The target is a STAS domain-containing protein from a Leptospiraceae bacterium.

Target sequence: MGEDFKLSIEYEKDGTIPVIYLEGEITSEADEDISSAYSSIPSELKKKVVIEFSKTMYINSAGIATLIGLITKASEAQGKIEFSGLNSHFKKVMDIVGLADFVVIHDSLEQALEN

Starting minibinder sequence: NEEDEELKEYAPFLIELFALLLVMMRKNGISSIEMHIGRRNIRIVLEPDPEGQLEKVEREFRKIGFSDEEIEELKEMFRRYLKELQ

Co-folded model of the target and the binder:
């Protein structure tokens, strides 16, 4: 059994940049929680939403599919999702599935909040 | 070449990913997804008929080098996941 999935939202940079922090395993069971978290963000703040992966231990195909769906829906609504905190293995997976063409991937949350 | 070797290494993951993407697209009404896998471009357009969807996906996956066996596995996963969603 992997670690339990956990999610939290913080509004960083004086409340202007929403950050969704993911912990544990990202599988099909995380889909509803991630989607709900994104929907809870005020629309005027969806111009830049960061998903932070530093405490993510595992992500499978279903987790990636969830992220792609969210990115696609956000883009259709003129929102933008960016990633931070991916380890080198997950960055490689994102490159192979082509996600780097659709999302800005930052090396750290600090970099994500500066841009 | 090195990119073809990477596709082979990740084929099981990619097959499952795309089966799930097809189900997710149908569940959420996403009309199309365009992705690059290595140097290869894949465009998936939502089709009303699930079997028609698989015919188009088969053509795209064959174009990028997936085997008949891998494509059949994708189709089986899609059908199973779609049934489980309902």
């Amino acid at each position: 059994m992997g670690e339990d999935f956990k999610l939290s939202i913080e509004y960083e940079k004086d409340g202007t940049i929403p950050v969704i922090y993911l912990e544990g395993e990202i599988t099909s069971e995380a889909d509803e929680d991630i989607s709900s978290a994104y929907s809870s963000i005020p629309s005027e703040l969806k111009k830049k939403v960061v998903i932070e992966f530093s405490k993510t231990m595992y992500i499978n195909s279903a987790g990636i599919a969830t992220l792609i769906g969210l990115i696609t829906k956000a883009s259709e609504a003129q929102g933008k999702i960016e990633f931070s905190g991916l380890n080198s293995h997950f960055k490689k997976v994102m490159d192979i599935v082509g996600l780097a063409d659709f999302v800005v991937i930052h090396d750290s949350l600090e970099q994500a909040l500066e841009n | 070449n090195e990119e073809d070797e990477e596709l082979k290494e990740y084929a099981p993951f990619l097959i499952e990913l795309f089966a799930l993407l097809l189900v997710m697209m149908r569940k959420n009404g996403i009309s199309s997804i365009e992705m690059h896998i290595g140097r290869r471009n894949i465009r998936i357009v939502l089709e009303p008929d699930p079997e028609g969807q698989l015919e188009k996906v088969e053509r795209e996956f064959r174009k990028i080098g997936f085997s008949d066996e891998e494509i059949e596995e994708l189709k089986e996963m899609f059908r199973r996941y779609l049934k489980e969603l309902q």

All structures and changes in binding described here come from computation, and none has been measured.

## Trial 1

The binder mutations E6D, Y10H and F13L together come out behind the starting design in the prediction. All three lie in the first helix, where E6 forms a salt bridge with target K92, Y10 rests on target I96, and F13 covers target N60, S61, I64 and V93. The variant cannot be placed reliably on the target. Shortening all three side chains may leave too little to anchor the helix.

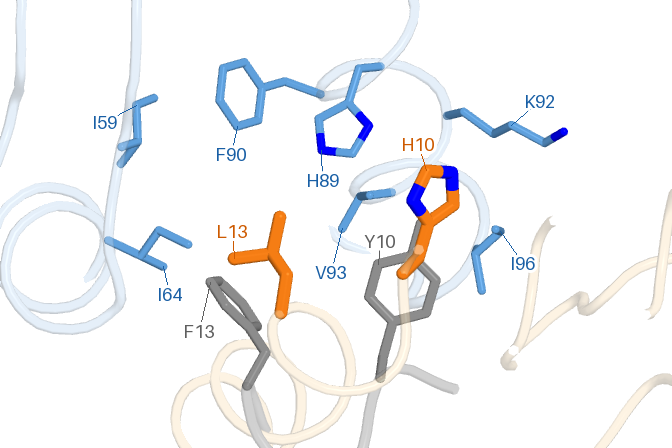
F13L and Y10H near target I64, K92, V93 and I96, with old side chains in gray, new ones in orange and target residues in blue. In every panel, a dashed line is a polar contact in that particular model; a bond that most other predictions lack is treated as absent in the text.

## Trial 2

Combining F13H, L20F and H36N gives a predicted loss against the starting design. Besides altering F13, it changes L20, which lies against target S61 and A62, and first-strand H36, which hydrogen-bonds to target G98 and D101. The variant's position is again uncertain. A polar histidine may suit target I64 and V93 poorly, but the mutations cannot be judged separately.

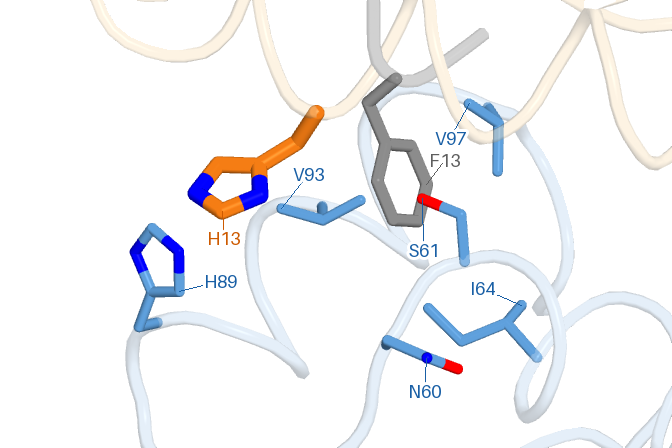
F13H beside target N60, S61, I64 and V93.

## Trial 3

N28F leaves predicted binding essentially unchanged. Neither side chain at this first-helix position makes lasting contact with the target, so the added ring apparently has little to bury against. The starting design remains the current lead.

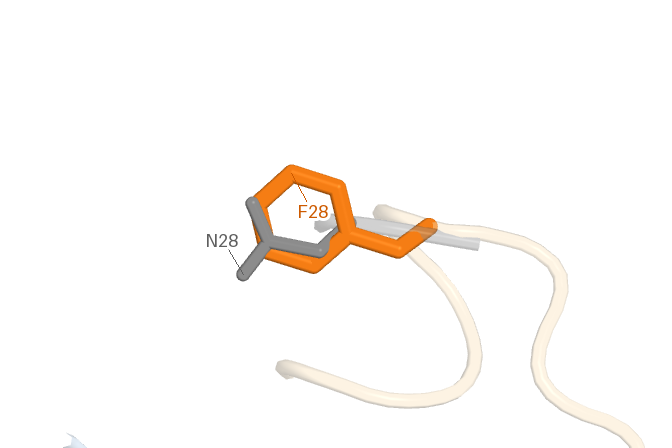
N28F, with no target residue close enough to be drawn.

## Trial 4

With L20E, E34N and H36K, the binder outperforms the current lead in silico by a wide margin. E20 lies against target S61 and A62 as leucine did. In the first strand, N34 gives up a marginal contact with target F102, and K36 only grazes target I96, V97, G98 and D101, without histidine's hydrogen bonds. Binder E6, L7 and M24 gain contact with target K92, I96 and A65, respectively, while some other helix contacts lapse.

Lysine's charge may complement target D101, but the contacts do not clearly explain the gain or single out a mutation. All three are carried forward.

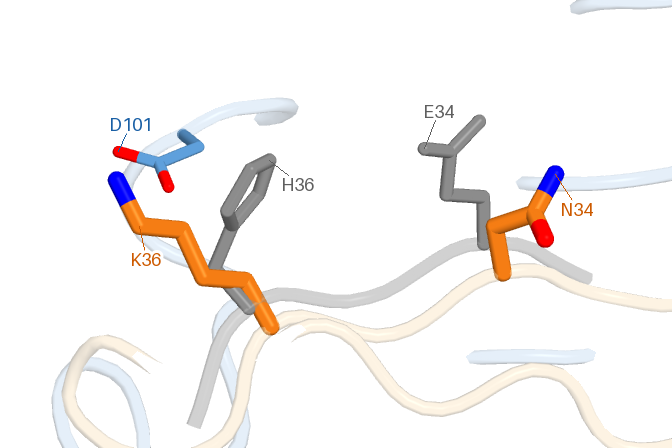
H36K and E34N, shown with target D101.

## Trial 5

The set E6A, F13L and N28A is inferior to the current lead by the score. Alanine at position 6 cannot pair with target K92, and L13 keeps target S61 and I64 but no longer reaches N60 or V93. A28 loses only a faint contact with target K73, although the lead's salt bridge between binder K27 and target D31 also disappears. Lost charge pairs and thinner hydrophobic cover are plausible causes.

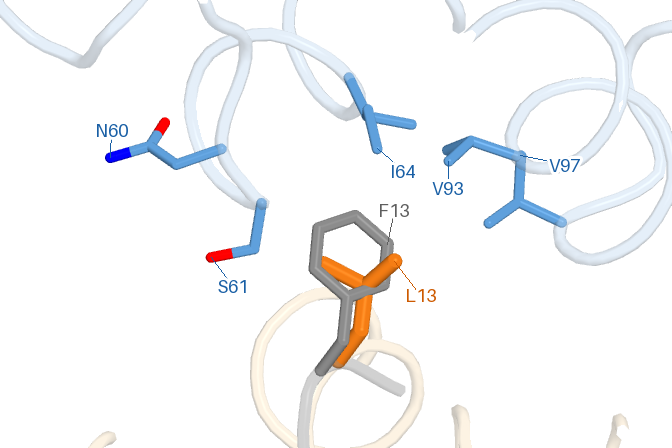
F13L among target N60, S61, I64, V93 and V97.

## Trial 6

K27R comes out level with the current lead in the prediction and is not kept. Arginine preserves the salt bridge from the first helix to target D31, suggesting that either positive side chain can serve here.

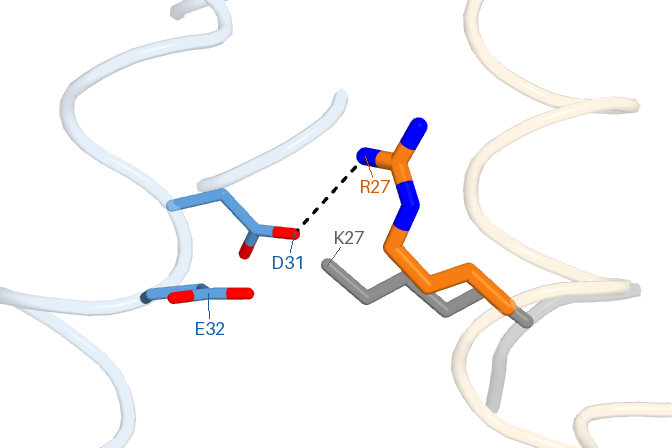
K27R near target D31 and E32.

## Trial 7

On its own, F13Y underperforms in silico. Tyrosine still meets target N60, S61 and I64, but contacts V97 in place of V93. Its only addition is a hydroxyl, which may be costly to bury among nonpolar side chains or may shift the ring.

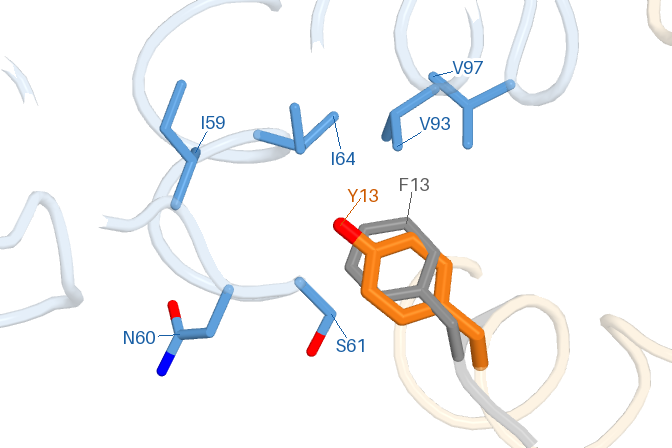
F13Y beside target S61, I64, V93 and V97.

## Trial 8

A large predicted loss follows L21W, N28Q and I37H. In the first helix, L21 spans target A65 and I68, whereas W21 retains only I68, and Q28 makes no stable contact. Strand position 37 trades a glancing contact with target I96 for equally faint ones with D101 and F102. Binder M24 also leaves target A65, and binder K27 parts from target D31. Tryptophan's bulk may displace the helix, though the other mutations could contribute.

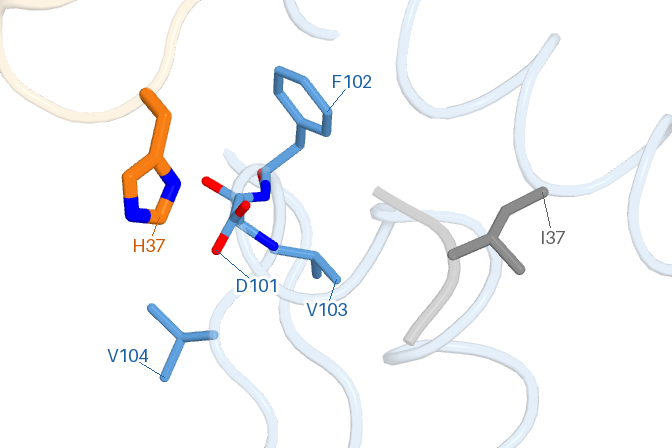
I37H near target D101 and F102, with the old binder superposed on the new pose.

## Trial 9

N41T comes out ahead in the prediction and joins the current lead. Neither asparagine nor threonine at this second-strand position engages the target consistently, but binder K36 now settles against target G98. Threonine favors β-strands and might steady the binder's sheet, an indirect effect that the contacts cannot establish.

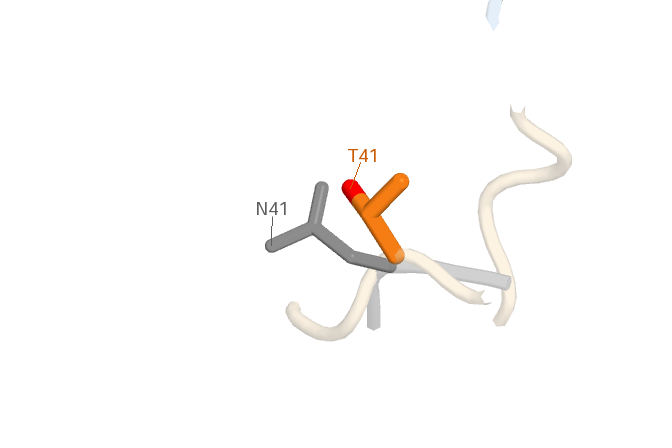
N41T, with no target residue within drawing range.

## Trial 10

The variant carrying M24K, K27R and N28F is far inferior by the score. M24, in the first helix, lies over target A65 and G69. K24 leaves G69, contacts target A62, A65 and T66, and forms a salt bridge with target D31, which R27 no longer holds. F28 only brushes target D31 and K73.

K27R and N28F were each neutral in earlier leads, so suspicion falls on M24K. Lysine may replace useful nonpolar cover while merely taking over an existing charge pair.

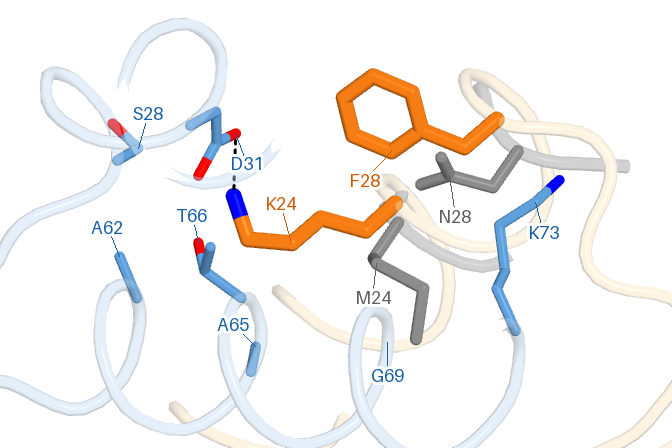
M24K and N28F near target D31, A65, G69 and K73.

## Trial 11

Together, F13M, N28F and I30V underperform heavily in silico. In the current lead, F13 touches target N60, S61, I64, V93 and V97, but methionine keeps only V93. F28 gains contact with target K73, and V30, in the loop after the first helix, still meets target T72 as isoleucine did. Losing the broad, rigid ring is the likeliest cause.

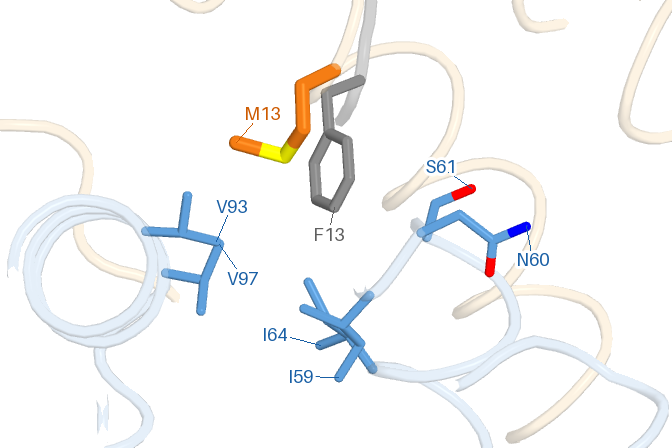
F13M among target N60, S61, I64, V93 and V97.

## Trial 12

F13M, M24K and I30V leave the binder far behind in the prediction. M13 again holds only target V93. K24 keeps target A65, loses G69 and takes over D31 from binder K27, while V30 comes away from target T72. Nonpolar contact thins at all three sites, and the new salt bridge does not appear to compensate.

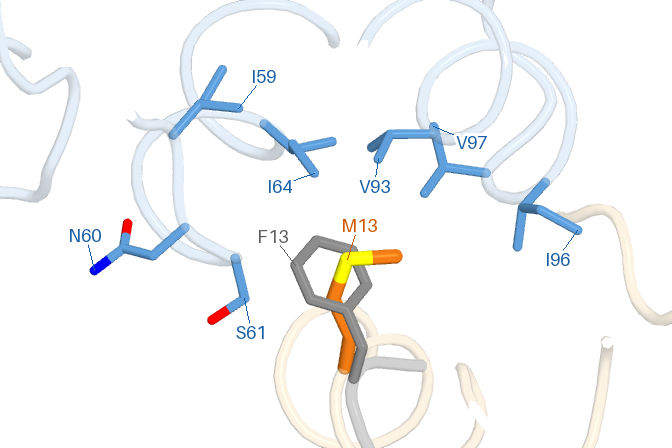
F13M near target I64, V93, I96 and V97.

## Trial 13

The combination of K27R, I30V and M35V brings a steep predicted loss. R27 drops the salt bridge to target D31, and V30 leaves target T72, merely skimming K73. First-strand M35 has no persistent target contact in the current lead, and V35 only grazes target V97. Since arginine alone was tolerated, the smaller valines may be loosening the loop and strand.

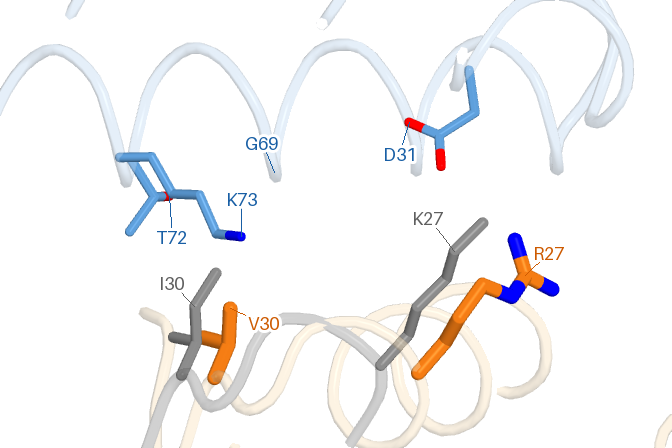
I30V and K27R near target D31, T72 and K73.

## Trial 14

E6K alone is far inferior by the score. The glutamate's salt bridge with target K92 gives way to two positive charges close together, and binder F13 loses target N60, I64 and V97. Repulsion probably shifts this part of the helix, outweighing gains such as a backbone hydrogen bond between binder K36 and target G98.

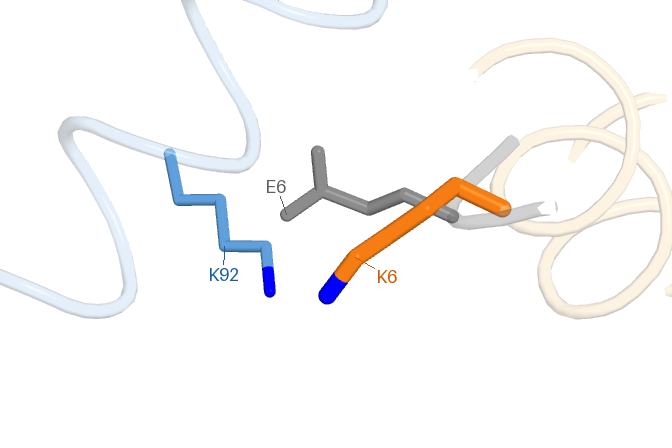
E6K beside target K92.

## Trial 15

With Y10R, L17A and K36R, the binder comes out far behind in the prediction. In the current lead, Y10 covers target I96, L17 sits among target S61, I64, A65 and V97, and K36 touches target G98 and pairs with D101. No dependable arrangement emerges for the variant. R36 conserves the charge, so the loss of hydrophobic surface at positions 10 and 17 seems the more likely cause.

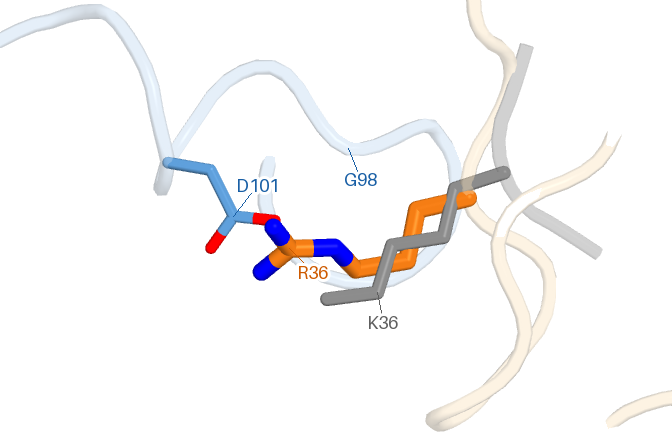
K36R near target G98 and D101, with the variant superposed on the earlier design's pose.

## Trial 16

The single mutation F13N produces a large predicted loss. Of the target patch that phenylalanine covers, asparagine retains only a faint contact with S61. Binder I30, K36 and Y81 also lose their contacts with target T72, G98 and S61, respectively. A small polar side chain apparently cannot anchor the helix here.

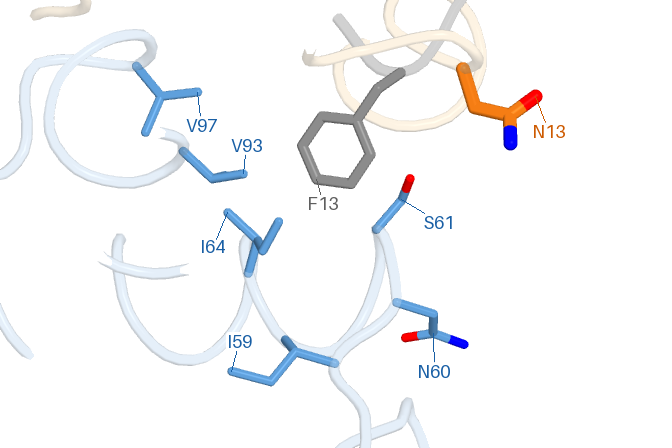
F13N among target N60, S61, I64, V93 and V97.

## What the predictions favor

The best design is the lead from trial 9, carrying L20E, E34N, H36K and N41T. It far outperforms the starting design in silico, and its interface is modelled with confidence.

Final sequence: NEEDEELKEYAPFLIELFAELLVMMRKNGISSINMKIGRRTIRIVLEPDPEGQLEKVEREFRKIGFSDEEIEELKEMFRRYLKELQ

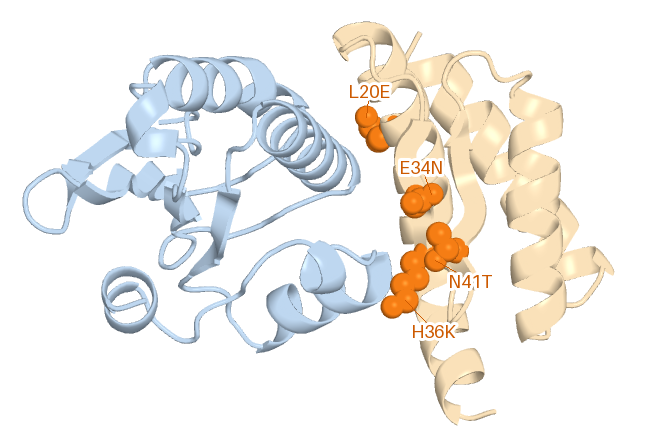
The whole final complex, with the target in pale blue, the binder in pale orange and side chains that differ from the start as orange spheres.

The predictions favor a hydrophobic helix face over target I64, A65, I68, V93, I96 and V97. Phenylalanine at binder position 13 is the best-supported requirement, since tyrosine and asparagine each lose alone and no variant with another replacement keeps pace. Binder L7, Y10 and L14 cover target I96, while L17, L21, M24 and loop residue I30 extend the nonpolar surface toward target T72. Evidence for these comes only from contacts or combined mutations.

Around that face, the predictions favor complementary charges: binder glutamate at 6 for target K92, lysine or arginine at 27 for target D31, and lysine at 36 for target D101. Binder E20 and N34 arrived with K36, so their separate worth is unknown, while T41 seems to help indirectly.

The clearest things to avoid are a positive charge facing target K92 and a polar group at binder position 13. More tentatively, the predictions disfavor smaller side chains at binder positions 17, 30 and 35, a bulky ring at 21, and lysine at 24.